Side-chain changes in a minibinder against a Xylariales serine hydrolase domain-containing protein

The target was a serine hydrolase domain-containing protein from Xylariales.

Target sequence: MASGGQPAATVPSKPDKKTASIPKDKKELKILMLHGYTQSGPLFSAKTKALNKLLIKALAPAPLNLYPTLIFPSGPHRLRPSDIPGYVPPEDPSLEDGDEDELDNWSWFRKDEASGLYRGIEDGMRVIASTIREAGGVDGVLGFSQGGCMAALPLKFGVIYSGFYATPANLQWLYDPAIATPTLHFLGGLDTVVEEKRSQALFERCRDPMVLTHPGGHYVPVARDWVMPLVGWLRQRCLEAA

Starting minibinder: MTKEDIKNFKKFLLDSLSLKMGFYGGELEYDESADDNFTEEELERLYNFNARQKKRVLKMTDEQLKEAYKKAKAQQ

Here is the predicted structure of the unmutated complex.
């Protein structure tokens, strides 16, 4: 068990959870996995483990012969318990949790309520860029919520769960020209945290979007019925790549 | 914000506090490989913090949930 060995300077991702060797008859498909606000790479890995198992099974057979390698960076901004939606501080301050430096809650940026600016997003972008560089490139990205906002990247594909358009004026360069990367967008029919029109603003800036709506709220659905549409879409993208 | 919206937001909060389980409409089995992402000390700390917060979330009134919702939306 080596999940806690990441040096503090590189804390955004766990050091190499020992991954299985890529089968010798498979080509690696690297997918950058971008978690949502208050999450972490390790948490997002745990919550998408069922999705990964289905991808491994679905991409392995001929003609694709692919092995997915999911890469889970953490955002650079450690959050305090008071930053967590629904956090209730103890009534007795002497019982305050002193563990905020030990909690695993991170973000790619923090929205400044007064200005609407996305503070620290440049550091979030730098973590993503360095993760891609250290991996020797990636084939695609999958982002959830804030991670979906960060997923406007020039890659072979993008999968976006409950993503949203970055509204600050200084970020509009992300969308001009429109995003050429083929994208699959999942929306939650009951999602009131990221409402449909915010996700629509994002996929309207994409040249080749596909949009699906699941019946749930604000989360990545990992039940087979909702992973299989992703599988089908990815297989098609991979087959069309010559 | 409807009563159904409040219920769904409460589900979101509880799911956010789960380390190894999915959303409330579809439970995932315990996955031993999830333990590879965290040390035992990390798991204990996260579990204890999350357990305390789950108790607090379960007791939240609709008014408290609406306030938490405003905070969540402000950051998305």
């Amino acid at each position: 068990m080596a999940s806690g060995g990441q040096p503090a300077a590189t804390v955004p991702s766990k050091p190499d959870k020992k991954t299985a060797s890529i089968p010798k008859d498979k080509k690696e498909l690297k997918i950058l996995m971008l978690h949502g606000y208050t999450q972490s790479g390790p948490l997002f890995s745990a919550k998408t483990k069922a999705l990964n198992k289905l991808l491994i099974k679905a991409l392995a057979p001929a003609p694709l012969n692919l092995y997915p390698t999911l890469i889970f960076p953490s955002g650079p901004h450690r959050l305090r318990p008071s930053d967590i939606p629904g956090y209730v501080p103890p009534e007795d301050p002497s019982l305050e949790d002193g563990d905020e430096d030990e909690l695993d809650n991170w973000s790619w940026f923090r929205k400044d309520e007064a200005s609407g600016l996305y503070r620290g997003i440049e550091d979030g972008m730098r973590v993503i860029a360095s993760t891609i560089r250290e991996a020797g490139g990636v084939d695609g990205v999958l982002g959830f919520s804030q991670g979906g906002c960060m997923a406007a990247l020039p890659l072979k594909f993008g999968v976006i769960y409950s993503g949203f358009y970055a509204t600050p004026a200084n970020l509009q360069w992300l969308y001009d020209p429109a995003i050429a990367t083929p994208t699959l967008h999942f929306l939650g029919g009951l999602d009131t945290v990221v409402e449909e029109k915010r996700s629509q603003a994002l996929f309207e800036r994409c040249r080749d979007p596909m949009v699906l709506t699941h019946p749930g709220g604000h989360y990545v659905p990992v039940a087979r019925d909702w992973v299989m549409p992703l599988v089908g879409w990815l297989r098609q993208r991979c087959l069309e790549a010559a | 914000m409807t009563k159904e919206d409040i219920k769904n937001f409460k589900k979101f909060l509880l799911d956010s506090l789960s380390l190894k389980m999915g959303f409330y409409g579809g439970e995932l089995e315990y996955d031993e490989s999830a333990d590879d992402n965290f040390t035992e000390e990390e798991l204990e700390r996260l579990y204890n913090f999350n357990a305390r917060q789950k108790k607090r979330v379960l007791k939240m009134t609709d008014e408290q949930l609406k306030e938490a919702y405003k905070k969540a939306k402000a950051q998305q």

Every structure and every effect on binding described here was computed rather than measured.

Round 1 tested Asp35→Glu, which was predicted to be strongly affinity-enhancing. Asp35, in a binder loop, had no stable partner, whereas Glu35 hydrogen-bonded through its backbone to target Lys14. The pose shifted, bringing binder Leu19 against target Lys47 and letting binder Lys20 hydrogen-bond to the backbone of target Thr38. Since the new side chain did not itself make the Lys14 bond, the benefit may have come from this repositioning. The variant became the parent, the design on which further mutations were made.

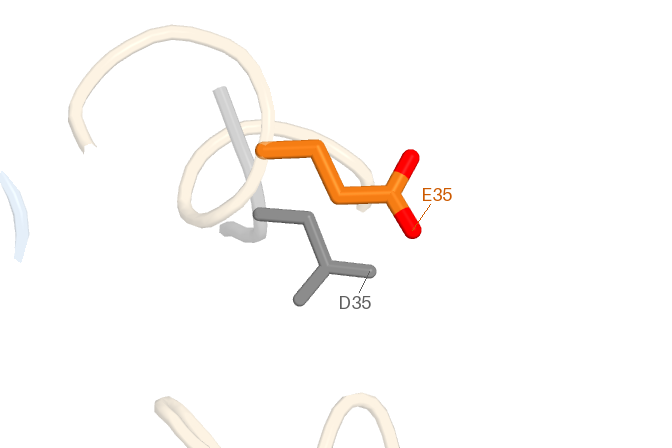
Asp35→Glu, with the old binder laid onto the new pose, the old side chain gray and the new one orange; target residues, blue in close-ups, are too distant to appear. These views use one predicted model apiece and draw its polar contacts as dashes; the text counts only contacts that most of the models share.

In round 2, with Leu28→Glu in place, the binder was predicted to hold the target much more loosely. Leu28, in the same loop, had only grazed target Ala46, and glutamate found no lasting contact. The binder moved, losing its Leu19 contact with target Lys47 and its Lys20 bond to target Thr38. A charge may be poorly suited beside the small, nonpolar alanine. The parent was kept.

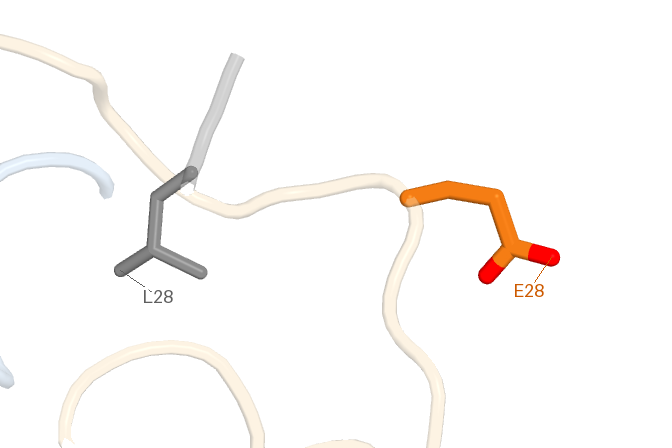
Leu28→Glu, with the old binder laid onto the new pose and no target residue near enough to draw.

The round 3 variant, Tyr69→His/Lys73→Val, was expected to bind more avidly than the parent. In the binder's third helix, His69 preserved tyrosine's packing on target Thr192 and the bond to its backbone, and added a hydrogen bond to its side chain. Val73 exchanged lysine's salt bridge with target Glu195 for nonpolar packing on target Val193. Either change could have helped, and both were carried forward.

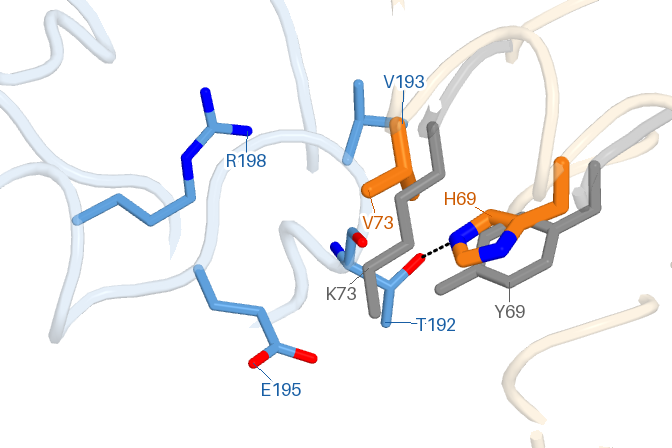
Tyr69→His/Lys73→Val beside target Thr192, Val193, Glu195 and Arg198.

In round 4, the prediction for Phe38→Lys was enhanced affinity. The loop phenylalanine had rested against target Asp104. Lysine kept that packing and added a salt bridge, plausibly a better match for a carboxylate than an aromatic ring. The pose also shifted, settling binder Leu28 on target Ala46. This variant became the parent.

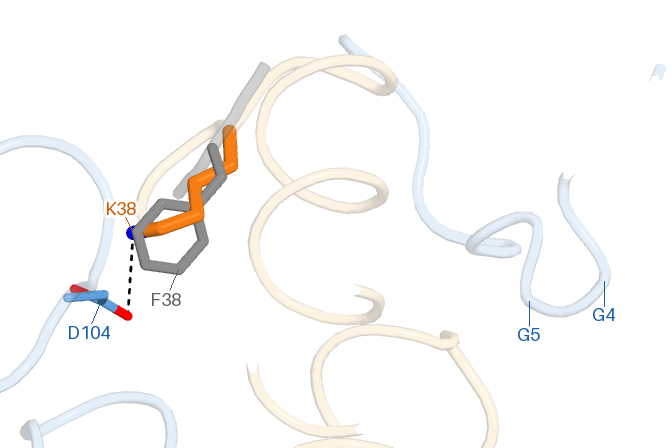
Phe38→Lys with target Gly4, Gly5 and Asp104.

Carrying Phe49→Tyr in round 5, the binder was modelled to bind about as before. Phe49, in the second helix, lay against target Ile84, Tyr87, Asp97 and Leu103. Tyrosine retained only the Asp97 and Leu103 contacts, and its hydroxyl gained no hydrogen bond to the target. Phe49 stayed.

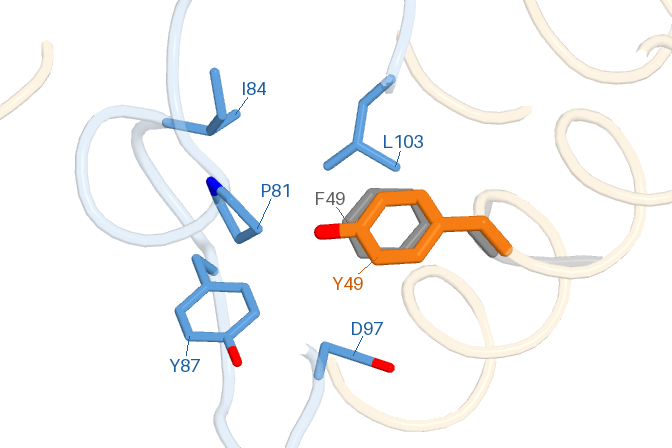
Phe49→Tyr among target Pro81, Ile84, Tyr87, Asp97 and Leu103.

The Ala34→Trp variant of round 6 was expected to bind far less avidly than the parent. The loop alanine had fitted against target Pro42 and Phe72, while tryptophan lay across target Pro42, Leu43 and Ala46. The pose changed, and binder Leu19 and Lys20 lost contacts with target Lys47, Thr38 and Leu43. The bulky ring probably could not fit without displacing the binder, and the mutation was dropped.

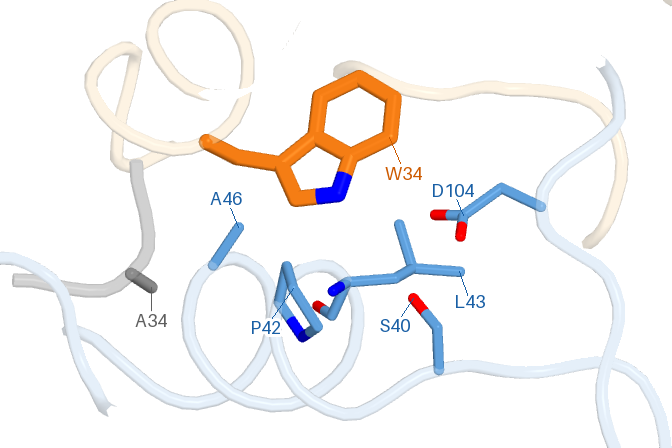
Ala34→Trp near target Pro42, Leu43 and Ala46, with the old binder laid onto the new pose.

Round 7 tested His69→Tyr, predicted to be strongly affinity-reducing. Histidine had bonded to both the backbone and side chain of target Thr192. The tyrosine variant could not be placed reliably on the target, so its contacts are unknown. This favored histidine in the current parent, although tyrosine had been accommodated earlier, when the binder still carried Phe38 and Lys73. His69 was retained.

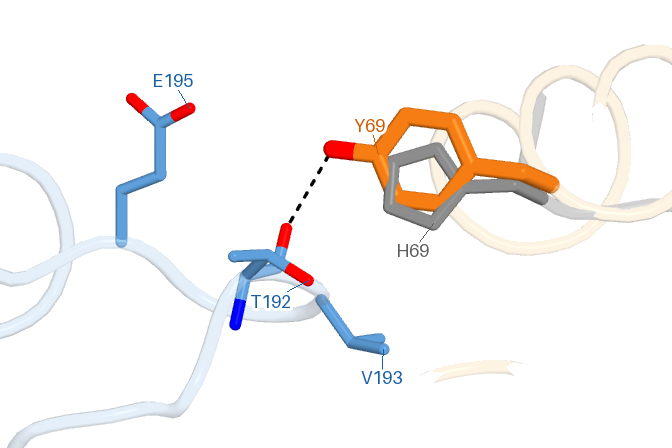
His69→Tyr with target Thr192, Val193 and Glu195.

With Leu28→Phe/Arg52→Glu in round 8, predicted binding became much looser. Phe28 lost leucine's packing on target Ala46. In the second helix, Glu52 gave up arginine's salt bridge to target Asp97, which a negative charge would tend to repel. The pose shifted, and binder Lys20 again let go of target Thr38. The loss could not be assigned to either mutation alone, and neither was kept.

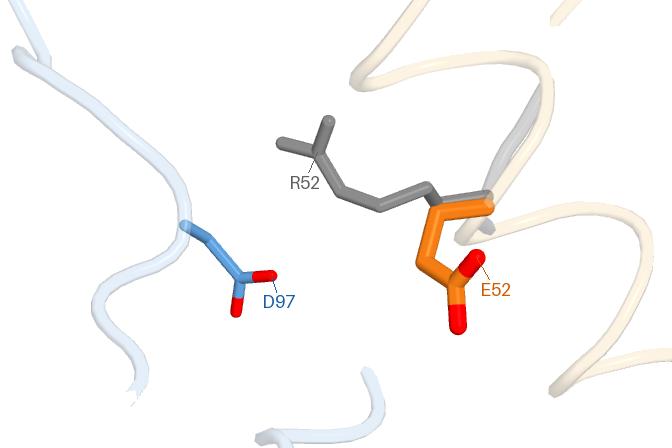
Arg52→Glu with target Asp97.

Round 9's Phe12→Asn variant was expected to bind about as well as the parent. In the first helix, phenylalanine had packed against target His218, whereas the smaller, polar asparagine only brushed it and neighboring Tyr219. New contacts elsewhere, including a salt bridge from binder Arg56 to target Glu96, may have compensated. The parent was unchanged.

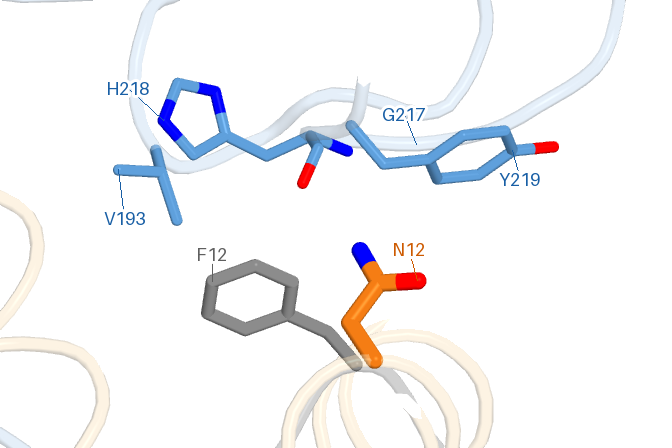
Phe12→Asn near target Val193, Gly217, His218 and Tyr219.

In round 10, Met60→His was computed to be strongly affinity-reducing. The flexible, nonpolar methionine, in the loop after the second helix, had leaned on target Val88. Histidine instead hydrogen-bonded to the backbone of target Gly86, and the binder shifted, breaking its Lys20 bond to target Thr38. The new polar contact apparently did not repay these losses, and Met60 stayed.

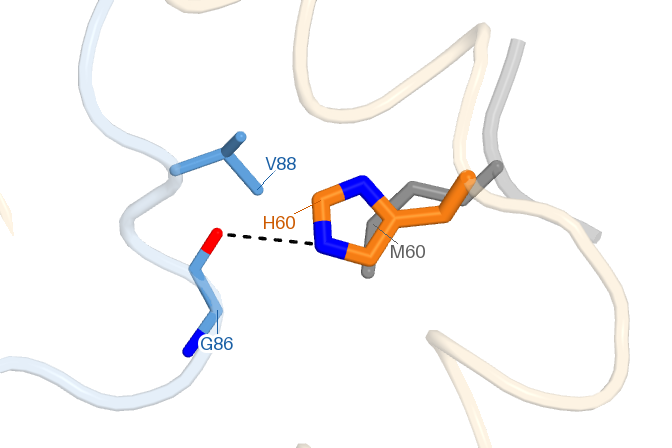
Met60→His beside target Gly86 and Val88.

Once Val57→Lys was introduced in round 11, the binder was predicted to bind much more loosely. Valine, in the second helix, had scarcely reached target Gly86. The longer lysine packed against it, but the pose moved and binder Lys20 lost its hydrogen bonds to target Thr38 and Asn105. Closer local contact thus seemed to come at the expense of the wider fit. The parent was kept.

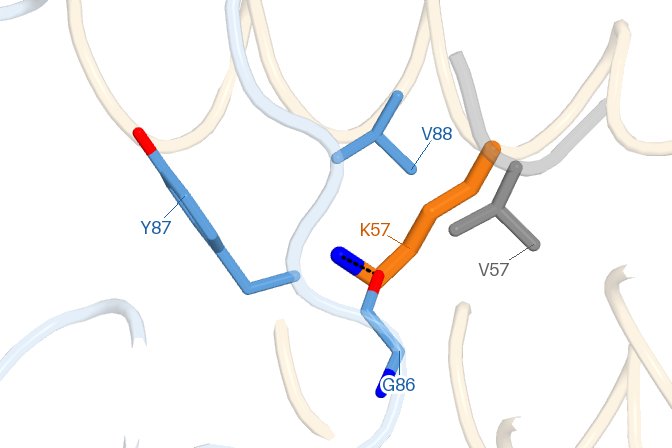
Val57→Lys beside target Gly86, Tyr87 and Val88.

The round 12 variant, Ala34→Val/Phe49→Tyr, was expected to bind about as avidly as the parent. Val34 kept alanine's contacts with target Pro42 and Phe72, suggesting room for a modest increase in size. Tyr49 touched target Tyr87, Asp97 and Leu103 but again missed Ile84. Neither mutation was carried forward.

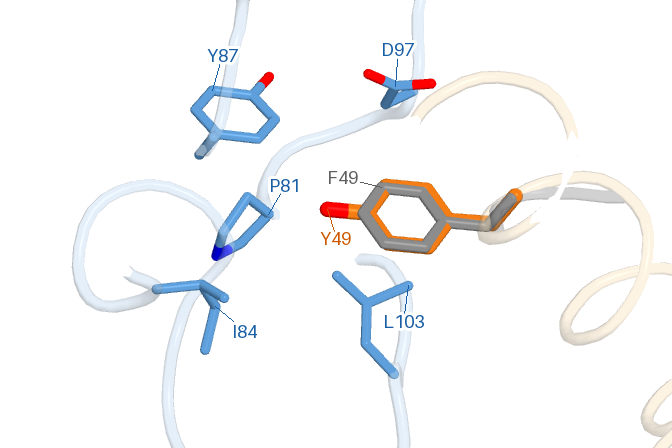
Phe49→Tyr in the paired variant, with target Pro81, Ile84, Tyr87, Asp97 and Leu103.

Round 13 tested Asp36→Tyr/Gln53→Asp, predicted to be affinity-neutral. In the loop, Tyr36 still packed on target Pro42 and removed a negative charge from beside target Asp104. In the second helix, the shorter Asp53 lost glutamine's bond to the backbone of target Val88 and most of its contact with target Tyr87. Binder Lys38 also lost its salt bridge. Relief of repulsion may have offset these losses, and the parent remained.

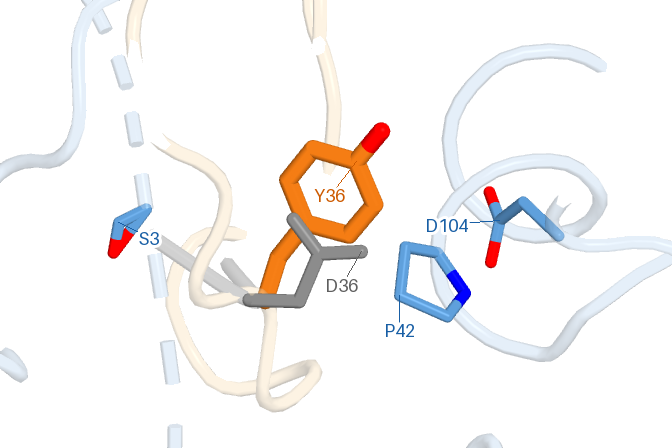
Asp36→Tyr with target Ser3, Pro42 and Asp104.

With Gln76→Met in round 14, modelled binding stayed about the same. The binder's terminal glutamine had packed on target Phe164 and Val194, its backbone bonding to target Tyr37, Ser145 and Gln146. Methionine instead lay against target Tyr37, Pro85 and Val193, its backbone bonding to target Arg198. The arrangements appeared comparable, and Gln76 was kept.

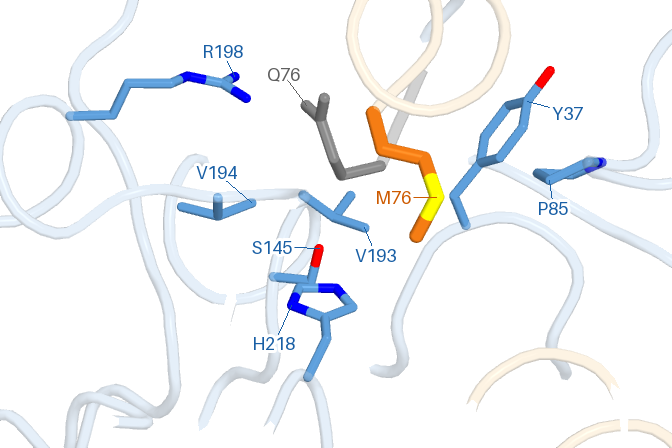
Gln76→Met among target Tyr37, Pro85, Ser145, Val193, Val194 and Arg198.

Round 15's Gln75→Asn variant was expected to bind about as well as the parent. In the binder's tail, the shorter amide lost packing on target Arg110 and Lys111. It still touched target Tyr37 and bonded to the Lys111 backbone, which may have sufficed. The mutation was not adopted.

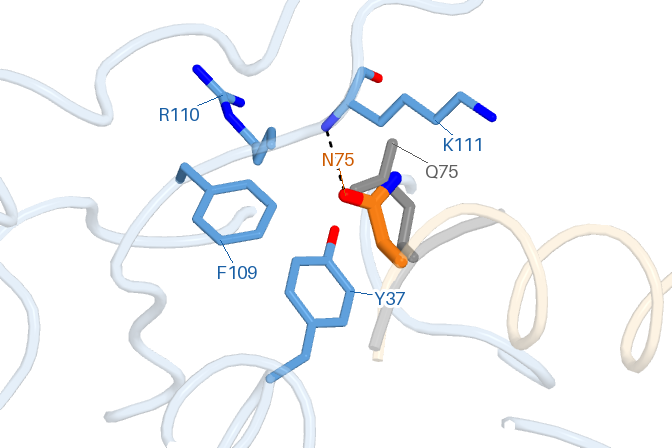
Gln75→Asn with target Tyr37, Phe109, Arg110 and Lys111.

The best design of the series was the round 4 variant, carrying Asp35→Glu/Phe38→Lys/Tyr69→His/Lys73→Val. It was predicted to bind far better than the start, with a confidently modelled interface.

Its sequence: MTKEDIKNFKKFLLDSLSLKMGFYGGELEYDESAEDNKTEEELERLYNFNARQKKRVLKMTDEQLKEAHKKAVAQQ

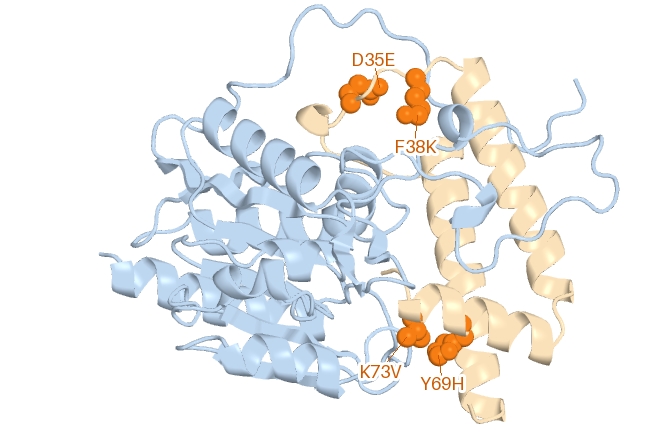
The final complex, with the target pale blue, the binder pale orange and side chains that differ from the start as orange spheres.

For this target, the predictions favor a binder with glutamate at 35, a positive side chain at 38 facing target Asp104, and histidine at 69 bonding to target Thr192, accompanied by valine at 73 against target Val193. They also favor preserving the seating of binder Leu19 and Lys20, since Lys20's bond to target Thr38 vanished in every large loss that had an interpretable pose. Nonpolar side chains of suitable size were preferred at binder positions 28 (leucine), 34 (alanine or possibly valine), 57 (valine) and 60 (methionine). Binder Arg52 opposite target Asp97 seems worth keeping, though it was never changed alone, while binder positions 12, 49, 75 and 76 tolerated the substitutions tried. The predictions argue against glutamate at 28, a bulky ring at 34, lysine at 57 and histidine at 60, each of which moved the binder out of its favored pose.